# Reading a nanobody interface on a Clostridium HipA N-terminal subdomain protein

The starting design is a nanobody that lies across several strands and neighbouring loops of its target, a HipA N-terminal subdomain 1 domain-containing protein from Clostridium. All three CDRs touch the target, as does part of the framework.

Target sequence: MSYNQDEILWLVWKKDDKTFKVGELHRRHGKYYFKYDVKGVEKASEYNFRLLPYLPKVDAEYFREELFRSFAERIPNKEKRNIDEVLRQHGVEEYDEFELLKKTGGKSEHDNLEFVVPDELSDNL

Starting nanobody: EVQLVESGGRLVRTGGSLRLSCAASGLTSGFYIMSWFRQAPGKEREVVADIVSNGDATWHADFVKGRFTISRDNAKNTVYLQMNSLKPEDTAVYYCARLDFFSPRRYYHWGQGTQVTVSS

Here is the predicted structure of the unmutated complex.
Amino acid sequence: MSYNQDEILWLVWKKDDKTFKVGELHRRHGKYYFKYDVKGVEKASEYNFRLLPYLPKVDAEYFREELFRSFAERIPNKEKRNIDEVLRQHGVEEYDEFELLKKTGGKSEHDNLEFVVPDELSDNL
Amino acid sequence: EVQLVESGGRLVRTGGSLRLSCAASGLTSGFYIMSWFRQAPGKEREVVADIVSNGDATWHADFVKGRFTISRDNAKNTVYLQMNSLKPEDTAVYYCARLDFFSPRRYYHWGQGTQVTVSS
Repeated sequence: MSYNQDEILWLVWKKDDKTFKVGELHRRHGKYYFKYDVKGVEKASEYNFRLLPYLPKVDAEYFREELFRSFAERIPNKEKRNIDEVLRQHGVEEYDEFELLKKTGGKSEHDNLEFVVPDELSDNL
Repeated sequence: EVQLVESGGRLVRTGGSLRLSCAASGLTSGFYIMSWFRQAPGKEREVVADIVSNGDATWHADFVKGRFTISRDNAKNTVYLQMNSLKPEDTAVYYCARLDFFSPRRYYHWGQGTQVTVSS
């Protein structure tokens, strides 16, 4: 049974009509935790998936007080002049990096990475 | 098997101090969080403080900030909650908990709890 302080997104990588779960991003009490999914990375590597900048170890458990730079670059900057309109467009009441990743998927034109909400019933039973 | 045993709960006066201990055994490898929770009569269990397994990062709930400090002694496999400036509102059963953070099944391991009573 989980408590409401924890928020989870899966990082997926899409290639050739395949989707690979390559990692998990967690937020708990304003702090961020990331780990690659080793099996997913191994499978994705067969299609030339490469580990992210600043996250070079596939088996490490990463922790930061702030959102990881590799992920923060995927969302609108909070200093943007029209940030209030961007928030409204995505249904986000106040600036929140994790919620923006959730709502936008953190997609970039430069790669095939996307953040998705885990299925509660797909916890690897 | 993970086992968590809390100790140190007792009756103290308002303004007093108390240190709770949580002895852990049967730990597995991997990233986890050790937490203190508390539950007052008629209320839901609430998180008081967290400490990460692979560093010194901590978090404290706003209602205890400046008064309580979570800490860890890795040599003893023991987590502490230093409680200062105690108030009657802090009266509760305090639970030590472990969350295996990246486990596919997010599962809390709970201790049995230790009673803290703060008198006026």

Residues are numbered sequentially along each chain, without an antibody scheme. All structures here are computed, and outcomes reflect predicted interface scores rather than measured affinities.

In CDR1, the binder's Phe31 rests against target Tyr33 and Glu61. In CDR2, Asp50 pairs with target Arg28 and His29, while Val52, Ala57 and Trp59 meet target Tyr33, Phe63 and His29, respectively. CDR3 lays Phe101 and Phe102 over the strands around target His26 and Tyr33, and its Arg106 and Tyr108 reach the target's N-terminal segment.

## Arginine in place of Asp50

Arginine in place of Asp50 in CDR2 is expected to reduce affinity sharply. The aspartate makes a salt bridge with target Arg28 and a hydrogen bond to His29, whereas the mutant cannot be placed reliably on the target. A long, positive side chain facing another arginine probably turns attraction into repulsion. The starting design remains the current lead.

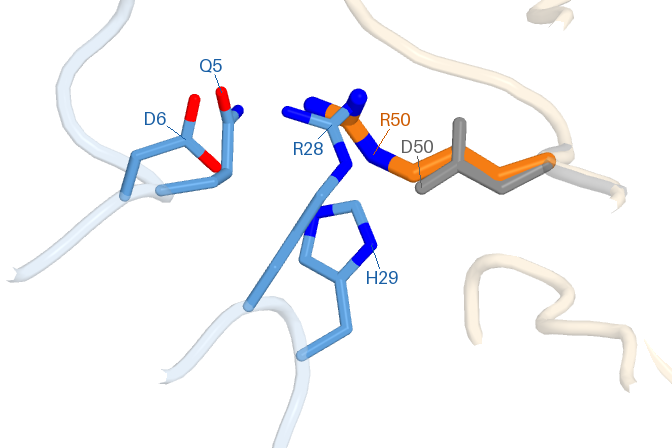
Arginine (orange) in place of Asp50 (gray), with the mutant laid onto the earlier pose and target residues including Arg28 and His29 in blue. In every panel, a dashed line is a polar contact in that particular model; the discussion ignores those that don't recur across predictions.

## Tyrosine in place of Trp59

Tyrosine in place of Trp59, also in CDR2, is predicted to be damaging. The tryptophan lies against target His29, and with tyrosine no dependable pose emerges. The smaller ring or the added hydroxyl could be responsible, and this mutant alone cannot separate them. Trp59 stays.

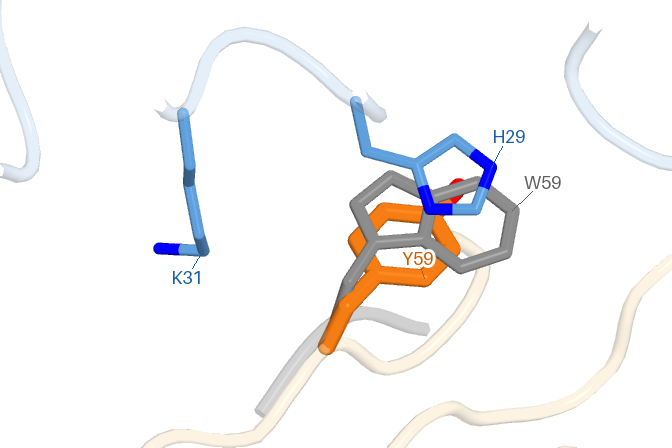
Tyrosine in place of Trp59, beside target His29 and Lys31.

## Lysine in place of Arg105

Lysine in place of Arg105 in CDR3 leaves the score essentially unchanged. Neither side chain holds a steady contact with the target, and both are positive, so little appears to be at stake. Binder Ile33 and Val52 pick up packing elsewhere without evident benefit, and the edit is not kept.

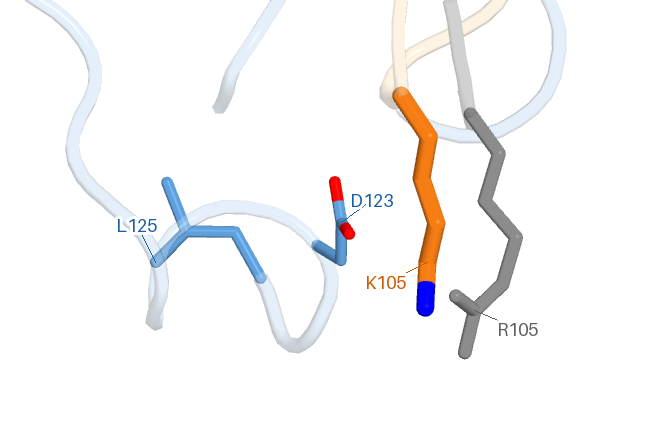
Lysine in place of Arg105, with target Asp123 and Leu125.

## Lysine in place of Phe31

Putting lysine in place of Phe31 in CDR1 is expected to hurt. Phenylalanine covers target Tyr33 and Glu61, and its backbone hydrogen-bonds to that glutamate. Lysine might seem a natural partner for the acid, yet the mutant finds no convincing position. My reading is that nonpolar packing matters more here than a possible charge pair. The edit is dropped.

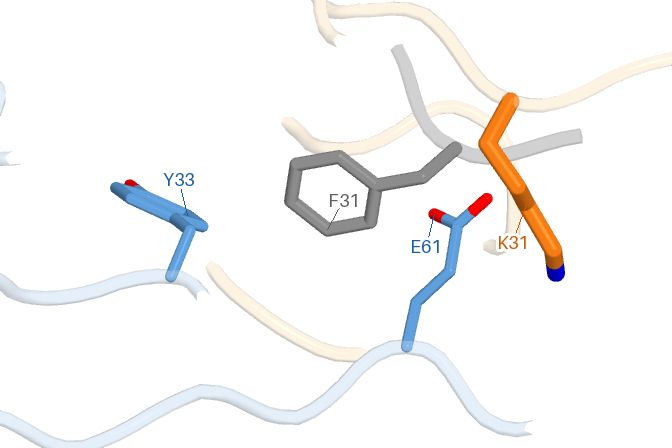
Lysine in place of Phe31, near target Tyr33 and Glu61.

## Phenylalanine in place of Trp59

Phenylalanine in place of Trp59 is predicted to be tolerated, finishing about level with the current lead. The new ring still leans on target His29, while binder Ile33 and Leu99 gain contacts with target Tyr33 and Arg28, respectively. Since a smaller ring suffices, tyrosine's trouble probably comes from its hydroxyl. With no clear gain, the current lead keeps tryptophan.

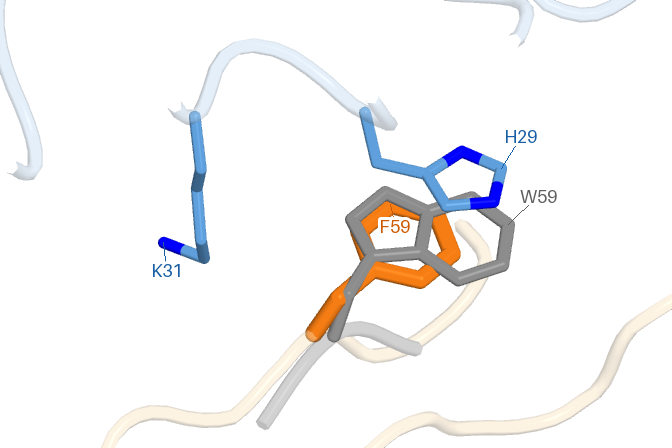
Phenylalanine in place of Trp59, beside target His29 and Lys31.

## Leucine in place of Phe101

Leucine in place of Phe101 in CDR3 is expected to enhance affinity, and this mutant becomes the current lead. Phenylalanine touches target His26, Arg28 and Tyr33, of which leucine retains only Tyr33. Elsewhere, binder Phe31 and Val52 now reach target Phe63, and binder Ile33 meets target Tyr33. Binder Arg106 leaves target Ile8, and binder Tyr108 gives up a hydrogen bond to target Arg28. A smaller hydrophobic residue may let the other loops settle more comfortably onto the target's aromatic rings.

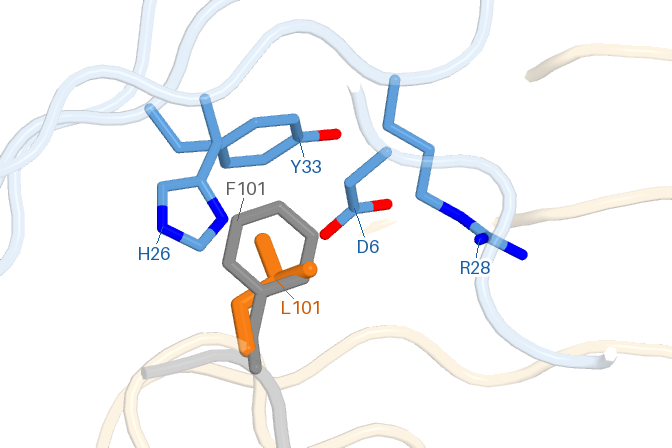
Leucine in place of Phe101, with target His26, Arg28 and Tyr33.

## Tyrosine in place of Phe102

The mutant with tyrosine in place of Phe102, next along CDR3, is inferior by the score and is set aside. Phenylalanine nestles among target His26, Tyr33, Phe34, Lys35 and Glu61. Tyrosine hydrogen-bonds to the backbone of target Phe34 but stops packing against that residue and Tyr33, and binder Val52 loses target Phe63. The new bond apparently does not repay the disturbed packing and the cost of taking a hydroxyl out of water.

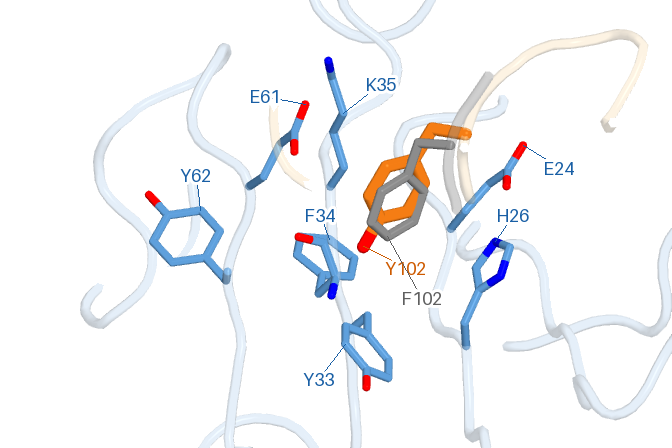
Tyrosine in place of Phe102, among target His26, Tyr33, Phe34, Lys35 and Glu61.

## Valine in place of Tyr108

Valine in place of Tyr108 in CDR3 is predicted to be neutral. In the current lead the tyrosine has no persistent target contact, and valine only grazes target Tyr3. Binder Arg106 loses its salt bridge to target Asp6 and regains target Ile8, which suggests that this edge can rearrange at little cost. Tyr108 is retained.

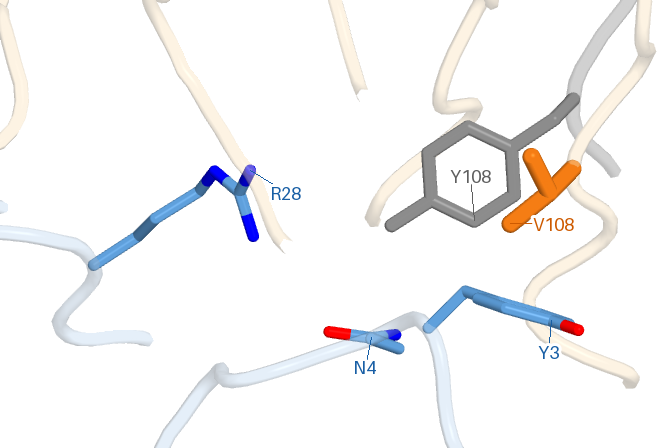
Valine in place of Tyr108, with target Tyr3, Asn4 and Arg28.

## Serine in place of Trp59

Serine in place of Trp59 is predicted to be severely damaging and goes no further. With the ring that covers target His29 removed, the model gives no trustworthy arrangement of the complex. Serine is small and polar, so together with the tyrosine and phenylalanine mutants it points to a need for a broad, mostly nonpolar face here.

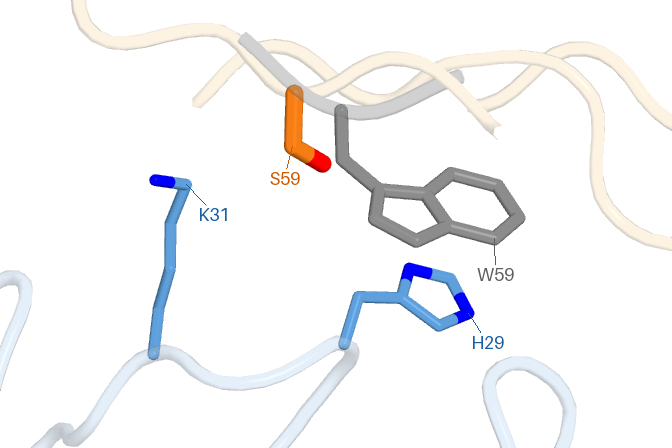
Serine in place of Trp59, beside target His29 and Lys31.

## Leucine in place of Phe31

Leucine in place of Phe31 is predicted to be advantageous, and it joins Leu101 in the current lead. It preserves the packing against target Tyr33, Glu61 and Phe63, and recovers the backbone hydrogen bond to Glu61 seen at the start. Meanwhile, binder Arg106 trades target Asn4 and Asp6 for Ile8 and a salt bridge with Glu24. Leucine plausibly supplies the hydrophobic cover that lysine cannot, in a shape easier to accommodate than a ring.

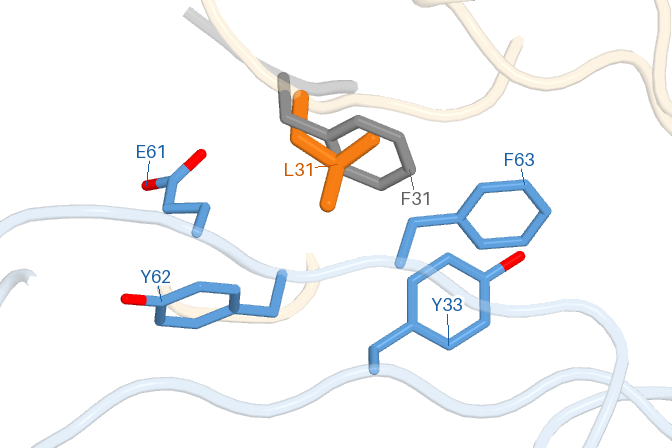
Leucine in place of Phe31, with target Tyr33, Glu61 and Phe63.

## Tyrosine in place of Phe102, revisited

On this new background, tyrosine in place of Phe102 is again expected to reduce affinity. The hydrogen bond to the backbone of target Phe34 forms as before, and this time packing against Phe34 survives. Contact with target Tyr33 is still lost, making it a reasonable suspect in both mutants. Binder Arg106 also moves its salt bridge from target Glu24 back to Asp6. Phenylalanine stays.

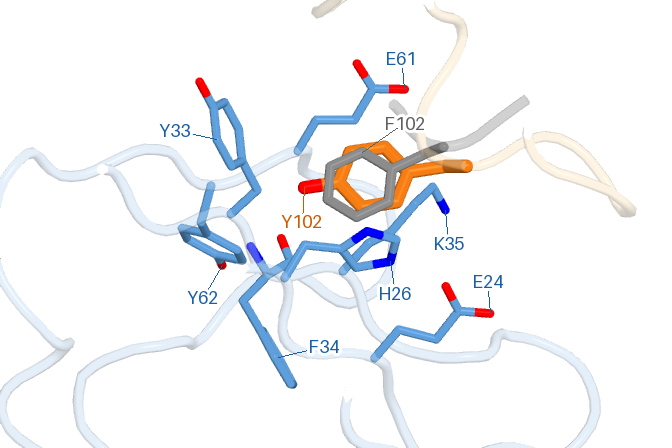
Tyrosine in place of Phe102, with target His26, Tyr33, Phe34, Lys35 and Glu61.

## Leucine in place of Tyr108

Leucine in place of Tyr108 is expected neither to help nor to hurt. In the current lead, tyrosine lies against target Tyr3 and hydrogen-bonds to its backbone, whereas leucine keeps only the packing. The salt bridge from binder Arg106 to target Glu24 goes too, so these polar contacts seem to contribute little. The edit is not carried forward.

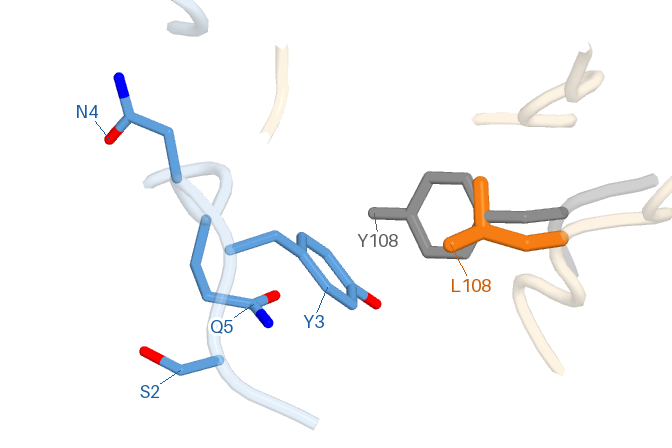
Leucine in place of Tyr108, near target Ser2, Tyr3, Asn4 and Gln5.

## Aspartate in place of Leu101

With aspartate in place of Leu101, the mutant is far inferior by the score. Leucine sits against target Tyr33, while the aspartate version has no well-defined docking position. Although target Arg28 is nearby, the likely effect is to press a charge against an aromatic surface better served by leucine or phenylalanine. The current lead keeps Leu101.

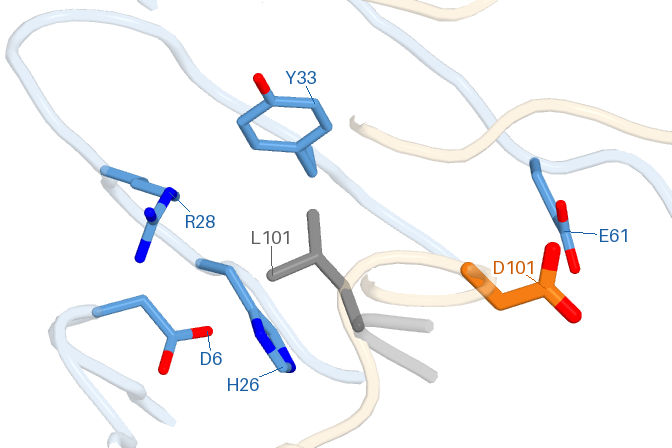
Aspartate in place of Leu101, laid onto the earlier pose with target His26, Arg28 and Tyr33.

## Valine in place of Asn54

Valine in place of Asn54 in CDR2 is expected to help, and the current lead takes it on. Asparagine only brushes target Phe63, whereas valine packs against it. Binder Ala57 also gains target Glu65, while binder Arg106 and Tyr108 shed their polar links to target Glu24 and Tyr3. Exchanging an amide for a compact hydrocarbon probably gives the target's phenyl ring a more suitable neighbour.

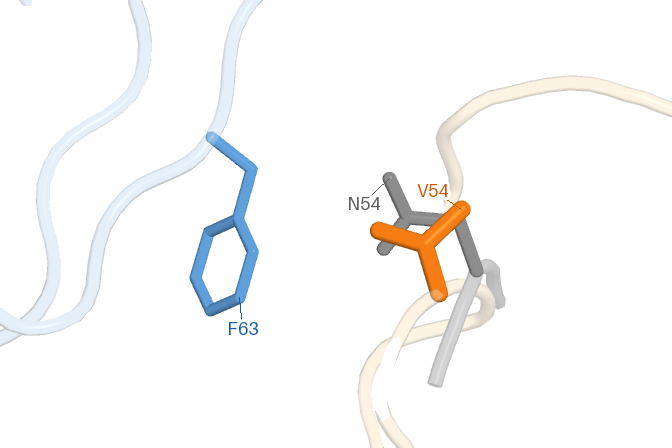
Valine in place of Asn54, next to target Phe63.

## Phenylalanine in place of Val52

Phenylalanine in place of Val52 in CDR2 is expected to reduce affinity greatly and is not adopted. Valine touches target Phe63, and the larger ring reaches target Arg28 and Lys31 as well. However, binder Leu31 comes away from target Tyr33 and Phe63, and binder Ile33 also loses Tyr33. The extra bulk seems to act as a wedge, making contacts of its own at the expense of CDR1.

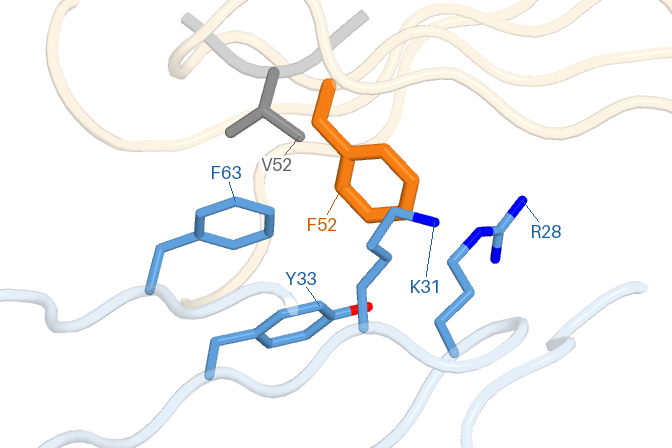
Phenylalanine in place of Val52, among target Arg28, Lys31, Tyr33 and Phe63.

## Phenylalanine in place of Leu31

Restoring phenylalanine in place of Leu31 is predicted to be strongly damaging, so leucine stays. Both residues touch target Tyr33, Glu61 and Phe63, and those contacts do not explain so large a difference. One clue is that binder Val54 loses target Phe63. The bigger ring may interfere with the way CDR1 and CDR2 share that residue.

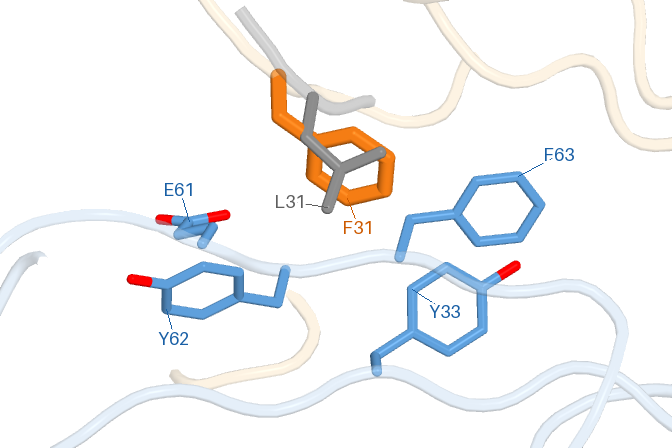
Phenylalanine in place of Leu31, with target Tyr33, Glu61 and Phe63.

## Glycine in place of Val52

Glycine in place of Val52 is expected to hurt badly. Valine's packing against target Phe63 dwindles to a glancing touch, and binder Leu31, Val47 and Ala57 lose target Phe63, His29 and Glu65, respectively. Removing the side chain probably leaves a gap and loosens CDR2. The current lead keeps valine.

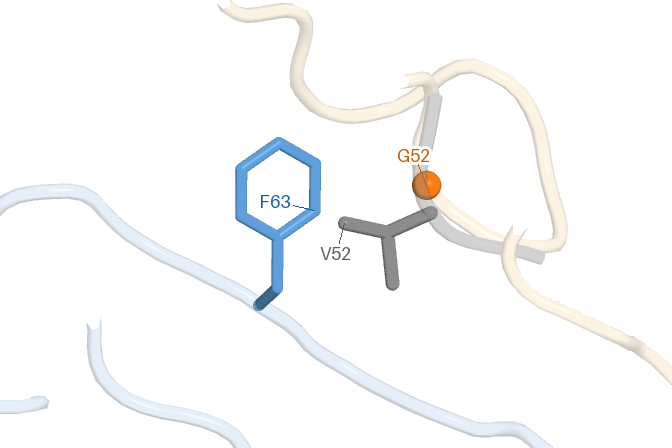
Glycine in place of Val52 near target Phe63, with the earlier binder laid onto the new pose.

## The resulting design and what the target asks of a binder

The best design overall carries leucine in place of Phe31, valine in place of Asn54 and leucine in place of Phe101. It is far superior to the start by the score, and its interface is predicted with confidence.

Final nanobody: EVQLVESGGRLVRTGGSLRLSCAASGLTSGLYIMSWFRQAPGKEREVVADIVSVGDATWHADFVKGRFTISRDNAKNTVYLQMNSLKPEDTAVYYCARLDLFSPRRYYHWGQGTQVTVSS

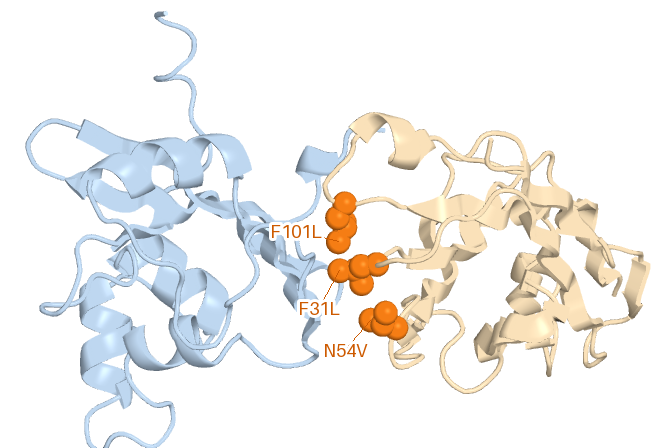
The whole final complex, with the target in pale blue, the binder in pale orange and side chains that differ from the start as orange spheres.

The predictions favor modestly sized aliphatic side chains over the target's Tyr33 and Phe63. Binder Leu31 spans both rings, Ile33 and Leu101 cover the tyrosine, and Val52 and Val54 cover the phenylalanine. Fit appears to matter more than bulk: leucine outranks phenylalanine at binder positions 31 and 101, and valine at 52 far outranks both phenylalanine and glycine.

Around that patch, they favor aromatic rings without a hydroxyl: phenylalanine at binder position 102, against the strands bearing target His26 and Tyr33, and tryptophan or phenylalanine at 59, against target His29. They also favor keeping the binder's acidic Asp50 opposite target Arg28. Binder positions 105 and 108 are indifferent to the edits tried.

By these predictions, a binder should avoid reversing the charge at 50, introducing charge at 31 or 101, placing tyrosine at 59 or 102, and cutting away the hydrophobic surface at 52 or 59. An added hydrogen bond or a longer reach is not expected to pay when it disturbs the packing on the target's Tyr33 and Phe63.